Biochemist: The target is the abasic site processing protein from Phenylobacterium.

Target sequence: MCNEYRFSQARDAISAQWAQLQIPVVWLDAAANRPPGEPIKPTDRATILRPADPASPRAGLAGLDLRWWMVPYFHKGSVKDWRSMCTNARFETVDTAPTFRGPYKARRCIVPLTSFIEYSKPPGWKKGQPKTRHEISWAGGDIRYFAGLWDRATPADMPEGLESFTSSPAPAAPMSSPSTTARRPC

Starting binder: MSDILDVRETRVGDDFTITVKEVAPDGWVRIELTNPSVSIMIEFRGRSAADRDAFVDAVIRILS

A model of the two together, with the target as the first chain:
Amino acid sequence: MCNEYRFSQARDAISAQWAQLQIPVVWLDAAANRPPGEPIKPTDRATILRPADPASPRAGLAGLDLRWWMVPYFHKGSVKDWRSMCTNARFETVDTAPTFRGPYKARRCIVPLTSFIEYSKPPGWKKGQPKTRHEISWAGGDIRYFAGLWDRATPADMPEGLESFTSSPAPAAPMSSPSTTARRPC
Amino acid sequence: MSDILDVRETRVGDDFTITVKEVAPDGWVRIELTNPSVSIMIEFRGRSAADRDAFVDAVIRILS
Repeated sequence: MCNEYRFSQARDAISAQWAQLQIPVVWLDAAANRPPGEPIKPTDRATILRPADPASPRAGLAGLDLRWWMVPYFHKGSVKDWRSMCTNARFETVDTAPTFRGPYKARRCIVPLTSFIEYSKPPGWKKGQPKTRHEISWAGGDIRYFAGLWDRATPADMPEGLESFTSSPAPAAPMSSPSTTARRPC
Repeated sequence: MSDILDVRETRVGDDFTITVKEVAPDGWVRIELTNPSVSIMIEFRGRSAADRDAFVDAVIRILS
């Protein structure tokens, strides 16, 4: 299950990376006081980048922390009442599902990470048994980006608004993964 | 193990190149933004060629 990842670098590493392409990153909030490399799990706040102004070419990127586990704009109950798993958009329905179709069309983002976690079923696995945990990273601890979607809701318990995101499934790594799993994207 | 089906390149001034690679058969796309100093890689899964082209064009428009 693709419900855990890490970002083991500071925001300055993101900004420095994009600055080498002459693309500014404007940070819209203060960085969370989180130890580098702490696991990011569903409902955690985590960094995303989105267009600073989608209508203005070369305006660069805006960076901020959003809640991971997307709560769509149409959800009016409390945050806890939103129970559909939205940590990763399903590839098959992303353009038609009510939760994702608006964000898929108009509210895309990218999600920086240095590693992500996959689980595999060992041989003879039965429901209720533990799965094998794998951490997939890139050489040198490089930053990679996954495509994501975001939305803004006004849940009953958060009238000031809640911005939240989902990410695409992890890529398959058929030849170089330290994991030997045959796995489904989340 | 030849996974690359389609490659597109676009230069953004003298600053960097956008390279788009499709990894068959899974529909995974990697967008690489590169110059001599840095390589930034964005990965996503596209539903169709039109969807992939639309996302790539949006990235190019915002960045160029």

Structural biologist: All structures and binding effects here are inferred by computation, not measured.

Biochemist: What does the binder mutation Glu43Tyr do?

Structural biologist: The modelled interface improves. Position 43, on strand 4, keeps its backbone hydrogen bonds to target Tyr145 and Ala147. The salt bridge to target Arg144 goes, but the ring lies against Arg144 and Phe146, which probably more than compensates. This becomes the template, the best design so far, on which new mutations are made.

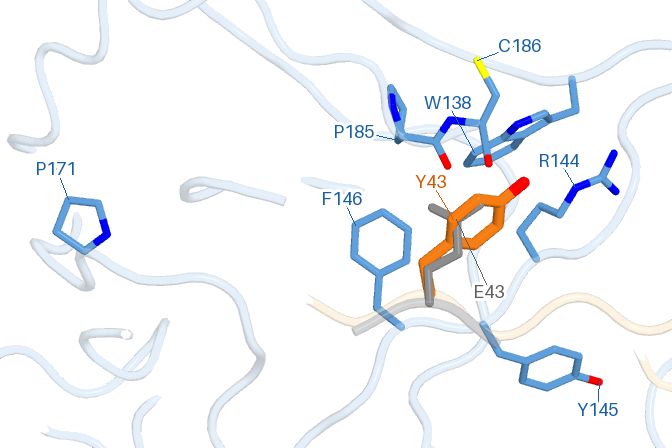
Glu43Tyr, with the old side chain gray, the new one orange, and target residues including Arg144 and Phe146 blue. These views use one predicted model apiece and draw its polar contacts as dashes; a bond that most other predictions lack is treated as absent in the text.

Biochemist: What about Ile42Asp, Tyr43Phe and Arg61Tyr?

Structural biologist: Predicted affinity is far lower, and the binder cannot be placed reliably. In the template, Ile42 rests on target Ile110 and Tyr145. Burying a charge there is a plausible cause, though the mutations aren't separated.

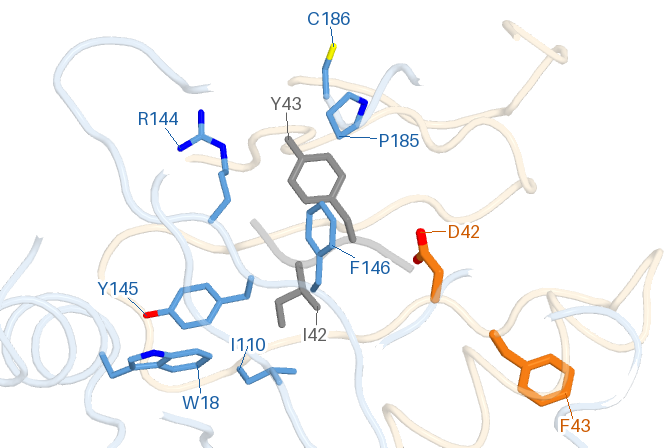
Tyr43Phe and Ile42Asp overlaid on the template's pose, near target Ile110, Tyr145 and Phe146.

Biochemist: And Val23Leu, Leu33Phe, Phe55Ala and Ile62Val?

Structural biologist: That design underperforms in silico. Binder residue 33 loses target Trp18, and alanine at helix position 55 gives up most of the ring's contact with target Arg108 and Ala147. Either loss could matter. Val62 still meets target Pro51, and Leu23 makes no lasting contact.

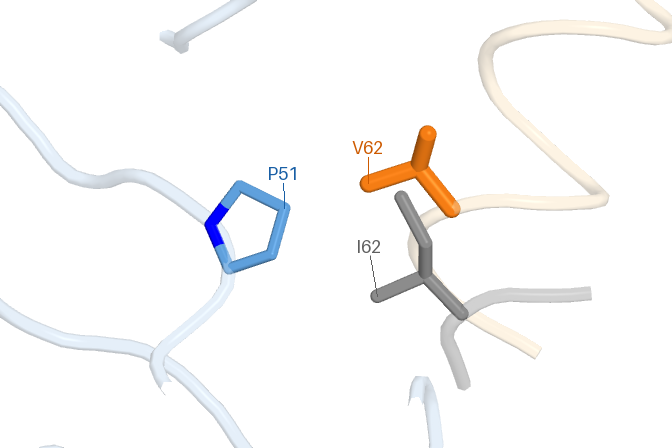
Ile62Val beside target Pro51.

Biochemist: Ser64Asp alone?

Structural biologist: It is predicted to diminish binding. The binder's terminal residue loses its backbone hydrogen bond to target Arg58 and only grazes Pro57 and Arg58, a small change that may not explain the result.

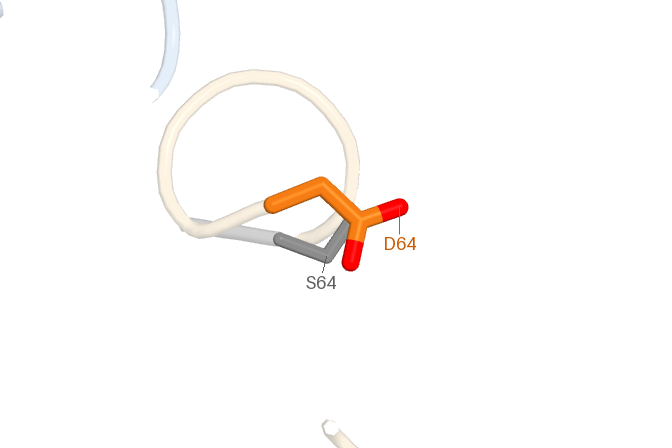
Ser64Asp, with no target residue near enough to draw.

Biochemist: How do Asp26Glu, Leu33Arg, Ser37Asn and Tyr43Trp fare?

Structural biologist: The modelled interface deteriorates sharply, leaving no dependable pose. Arginine would bring charge to where Leu33 meets target Trp18 and Leu21, and tryptophan might crowd position 43, but both explanations are inferences.

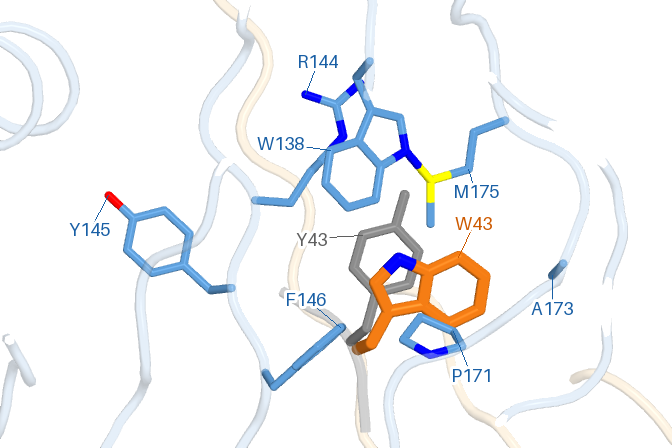
Tyr43Trp with target Trp138, Arg144 and Phe146.

Biochemist: Take Val38Ala, Tyr43Phe, Arg61Trp and Leu63Trp.

Structural biologist: Predicted affinity decreases greatly. The smaller Ala38 loses target Gln17 and Leu21, while Trp63 trades target Ile23 for Leu61 and Ile110. The binder shifts, and its Arg45 and Arg47 leave target Phe91. The altered side-chain sizes may together unseat it.

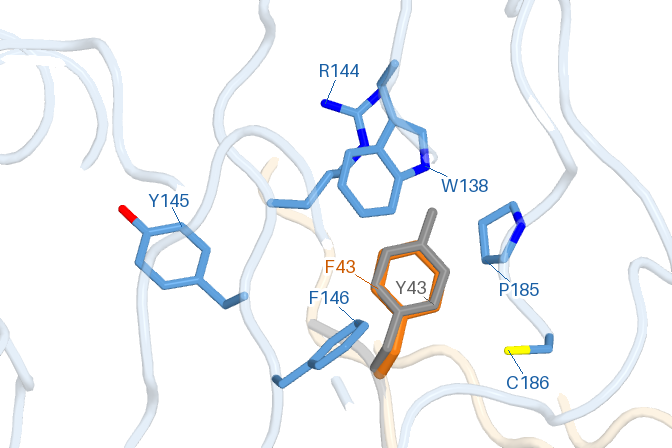
Tyr43Phe among target Trp138, Arg144 and Phe146.

Biochemist: What happens with Arg30Leu, Leu33Lys and Ile62Leu?

Structural biologist: The design underperforms badly in silico. Lys33 loses target Trp18, and Leu62 moves from target Pro51 to Trp18 and its neighbors as the binder repositions. Residue 30 has no stable contact either way. I suspect lysine suits that hydrophobic patch poorly.

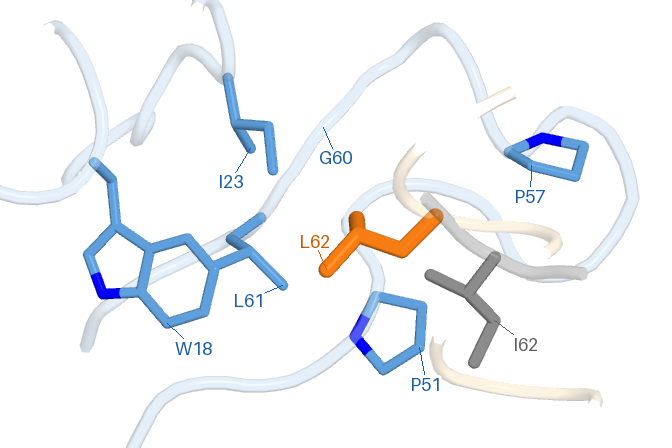
Ile62Leu with target Trp18, Ile23, Pro51 and Leu61.

Biochemist: And Ile40Leu, Arg47Asp and Phe55Glu?

Structural biologist: Predicted affinity is about the same, so the template stays. Leu40 keeps target Gln17, Trp18, Leu21 and Tyr145. Loop residue 47 lets go of target Phe91, Glu92 and Asp95, while Glu55 replaces ring packing with a salt bridge to target Arg108. Gains and losses may cancel.

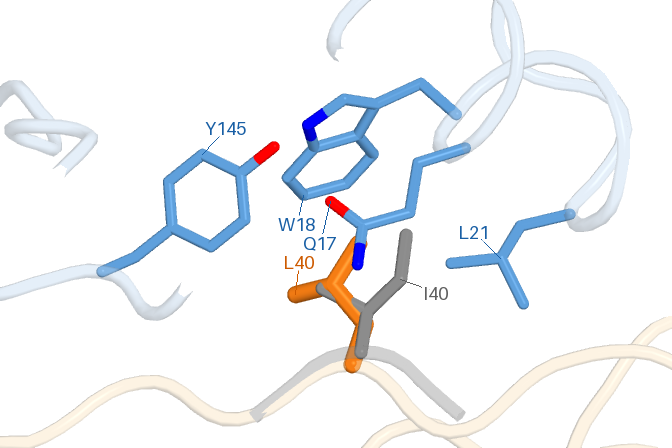
Ile40Leu against target Gln17, Trp18, Leu21 and Tyr145.

Biochemist: Arg30Glu by itself?

Structural biologist: It ties with the template in silico. Glu30, on strand 3, reaches target Met175, and binder Tyr43 gains a hydrogen bond to target Arg144, without evident benefit.

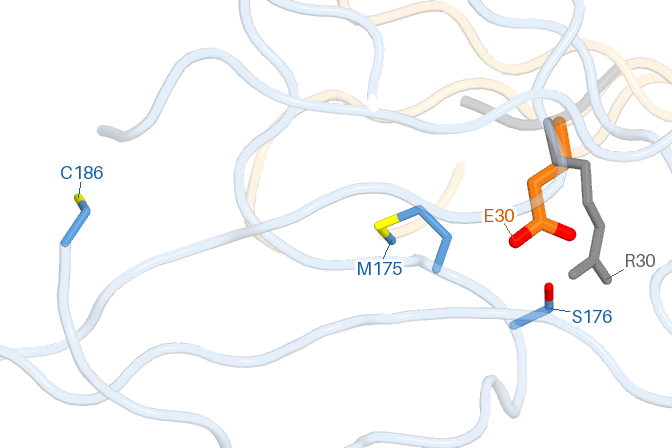
Arg30Glu near target Met175 and Ser176.

Biochemist: What does Asp26Glu do alone?

Structural biologist: Predicted binding is essentially unchanged. Neither acid holds on to the target from this loop. Binder Ser64 also loses its hydrogen bond to target Arg58, suggesting that bond is dispensable.

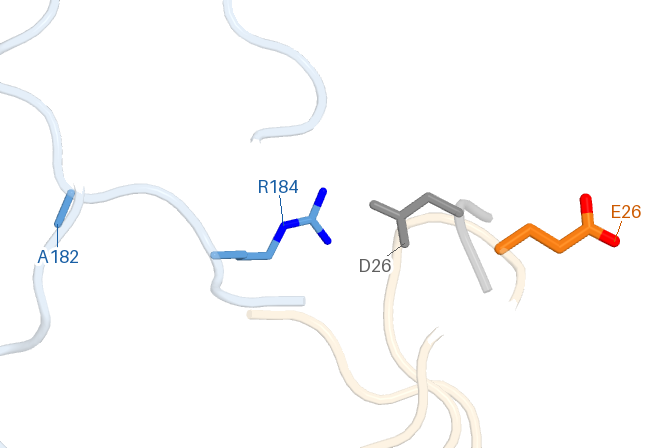
Asp26Glu with target Ala182 and Arg184.

Biochemist: And Arg45Ile?

Structural biologist: The modelled interface holds level, and the mutation is not kept. Isoleucine, on strand 4, retains target Phe91 and adds Pro169, while binder Arg47 loses its packing against target Glu92. A charge at 45 seems unnecessary.

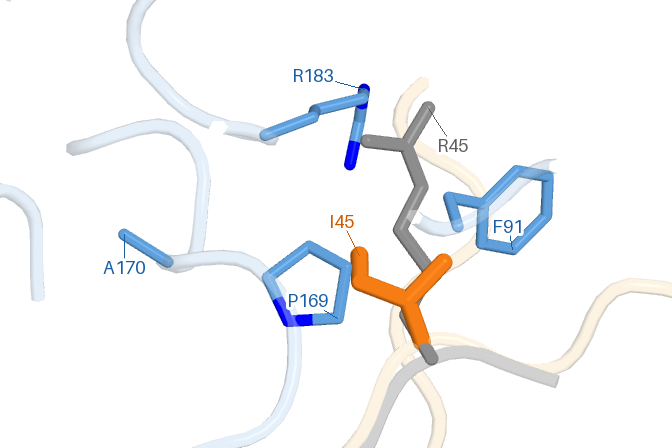
Arg45Ile beside target Phe91 and Pro169.

Biochemist: How about Gly13Arg, Leu33Ile, Ala50Glu and Ala58Trp?

Structural biologist: Predicted affinity increases, and all four enter the template. Where alanine had no lasting contact, Trp58 extends from the helix to target Pro51, Arg108, Cys109 and Ile110. Ile33 preserves contact with target Trp18 and Leu21, Arg13 leans on target Arg58 despite their like charges, and Glu50 finds no partner. The tryptophan's added packing is an attractive explanation, but it isn't isolated.

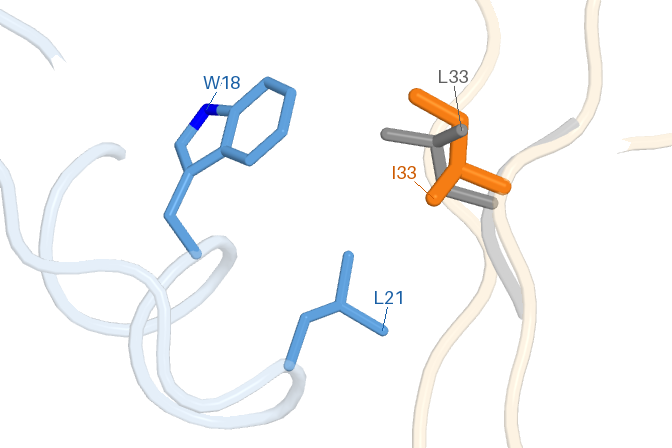
Leu33Ile against target Trp18 and Leu21.

Biochemist: What comes of Ile33Phe, Ser37Tyr and Val38Asn?

Structural biologist: Predicted affinity is much lower. Phe33 again lacks the contact with target Trp18. Asn38 hydrogen-bonds to target Gln17 and Gln20 but loses Leu21, and Tyr37 only brushes Gln20. The new polar bonds apparently cannot replace hydrophobic packing on this target helix.

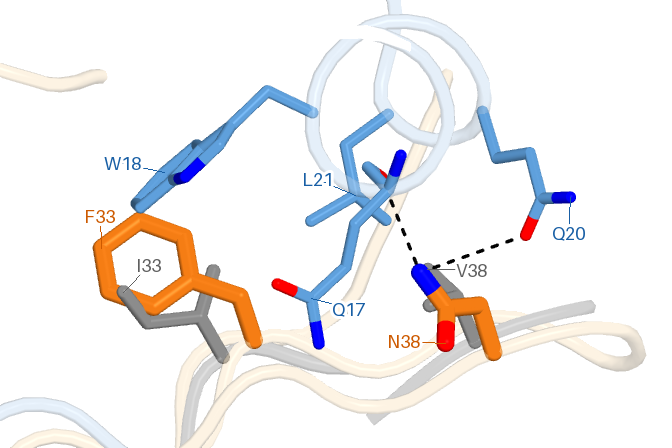
Val38Asn and Ile33Phe with target Gln17, Trp18, Gln20 and Leu21.

Biochemist: And Phe44Trp, Gly46Ser, Arg47Glu and Ile62Pro?

Structural biologist: Together they are predicted to diminish binding severely. Glu47 forfeits the salt bridge to target Asp95, and Pro62 loses target Pro51 and may distort the binder's helix. Trp44 keeps target Ala147 and adds Ser168, while Ser46 remains peripheral. The blame can't be assigned to one mutation.

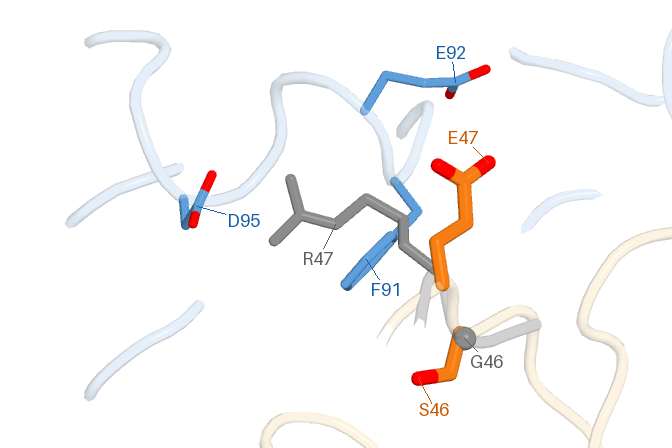
Arg47Glu and Gly46Ser near target Phe91, Glu92 and Asp95.

Biochemist: What about Val23Arg, Met41Tyr and Asp51Ile?

Structural biologist: This design outperforms the template in silico and replaces it. On strand 2, where valine had no stable partner, Arg23 hydrogen-bonds to the backbone of target Ala173 and Pro174 and lies against Met175. Ile51 nestles among target Phe91, Glu92, Asp95 and Tyr104, removing a negative charge from an acidic neighborhood, although binder Arg47 loses its salt bridge. Tyr41 keeps methionine's contacts. Either new patch could account for the gain.

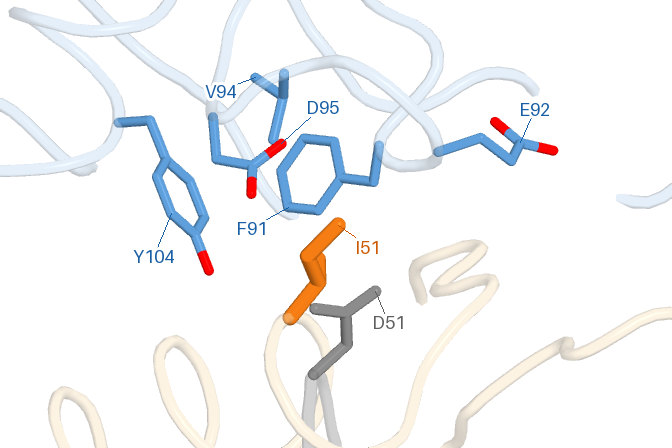
Asp51Ile among target Phe91, Glu92, Asp95 and Tyr104.

Biochemist: And Phe44Asn?

Structural biologist: The modelled interface deteriorates greatly. The strand 4 phenylalanine spans target Phe91 and Ala147, whereas asparagine scarcely reaches Phe91 and Glu92, and the binder shifts. As a lone mutation, it suggests that this ring anchors the pose.

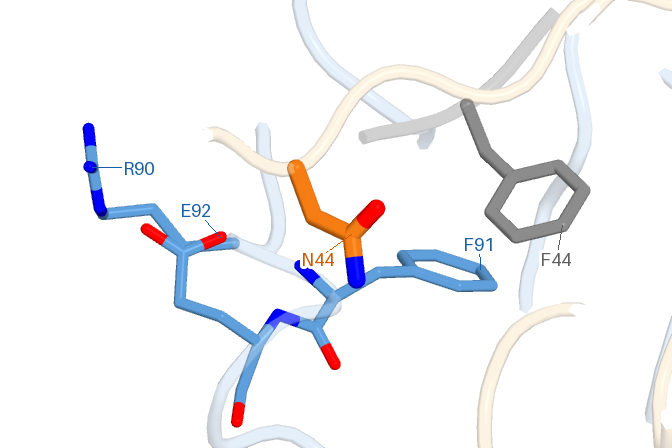
Phe44Asn, with the template overlaid on the new pose, near target Arg90, Phe91 and Glu92.

Biochemist: Which design is best overall?

Structural biologist: The one carrying Gly13Arg, Val23Arg, Leu33Ile, Met41Tyr, Glu43Tyr, Ala50Glu, Asp51Ile and Ala58Trp. Its predicted affinity is far higher than the starting binder's, and its interface is modelled with confidence.

Its sequence: MSDILDVRETRVRDDFTITVKERAPDGWVRIEITNPSVSIYIYFRGRSAEIRDAFVDWVIRILS

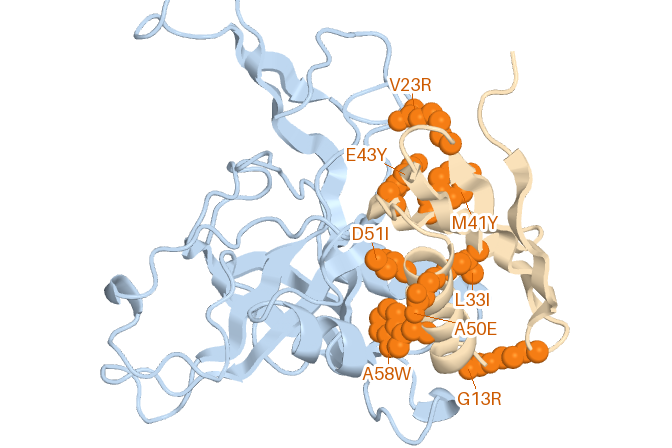
The final complex, with the target pale blue, the binder pale orange and mutated side chains as orange spheres.

Biochemist: So what does this target want from a binder?

Structural biologist: The predictions favor a strand that pairs with the backbone of target Tyr145 and Ala147 through binder positions 41 and 43. Along it they favor aliphatic residues at 38, 40 and 42, tyrosine at 43 and phenylalanine at 44, those two rings being supported by single mutations. At 33, leucine or isoleucine covers target Trp18 and Leu21.

Grouped mutations suggest extending that core with Arg23 against the target's Ala173 loop, Ile51 by target Phe91 and Tyr104, and Trp58 by target Pro51 and Ile110, while keeping binder Ile62 and Leu63. Binder positions 26, 30 and 45 tolerate the single changes tried.

The predictions disfavor asparagine at 44 and aspartate at 64. With less certainty, they also argue against charge at 33 or 42, phenylalanine at 33, a small or polar residue at 38, and proline at 62.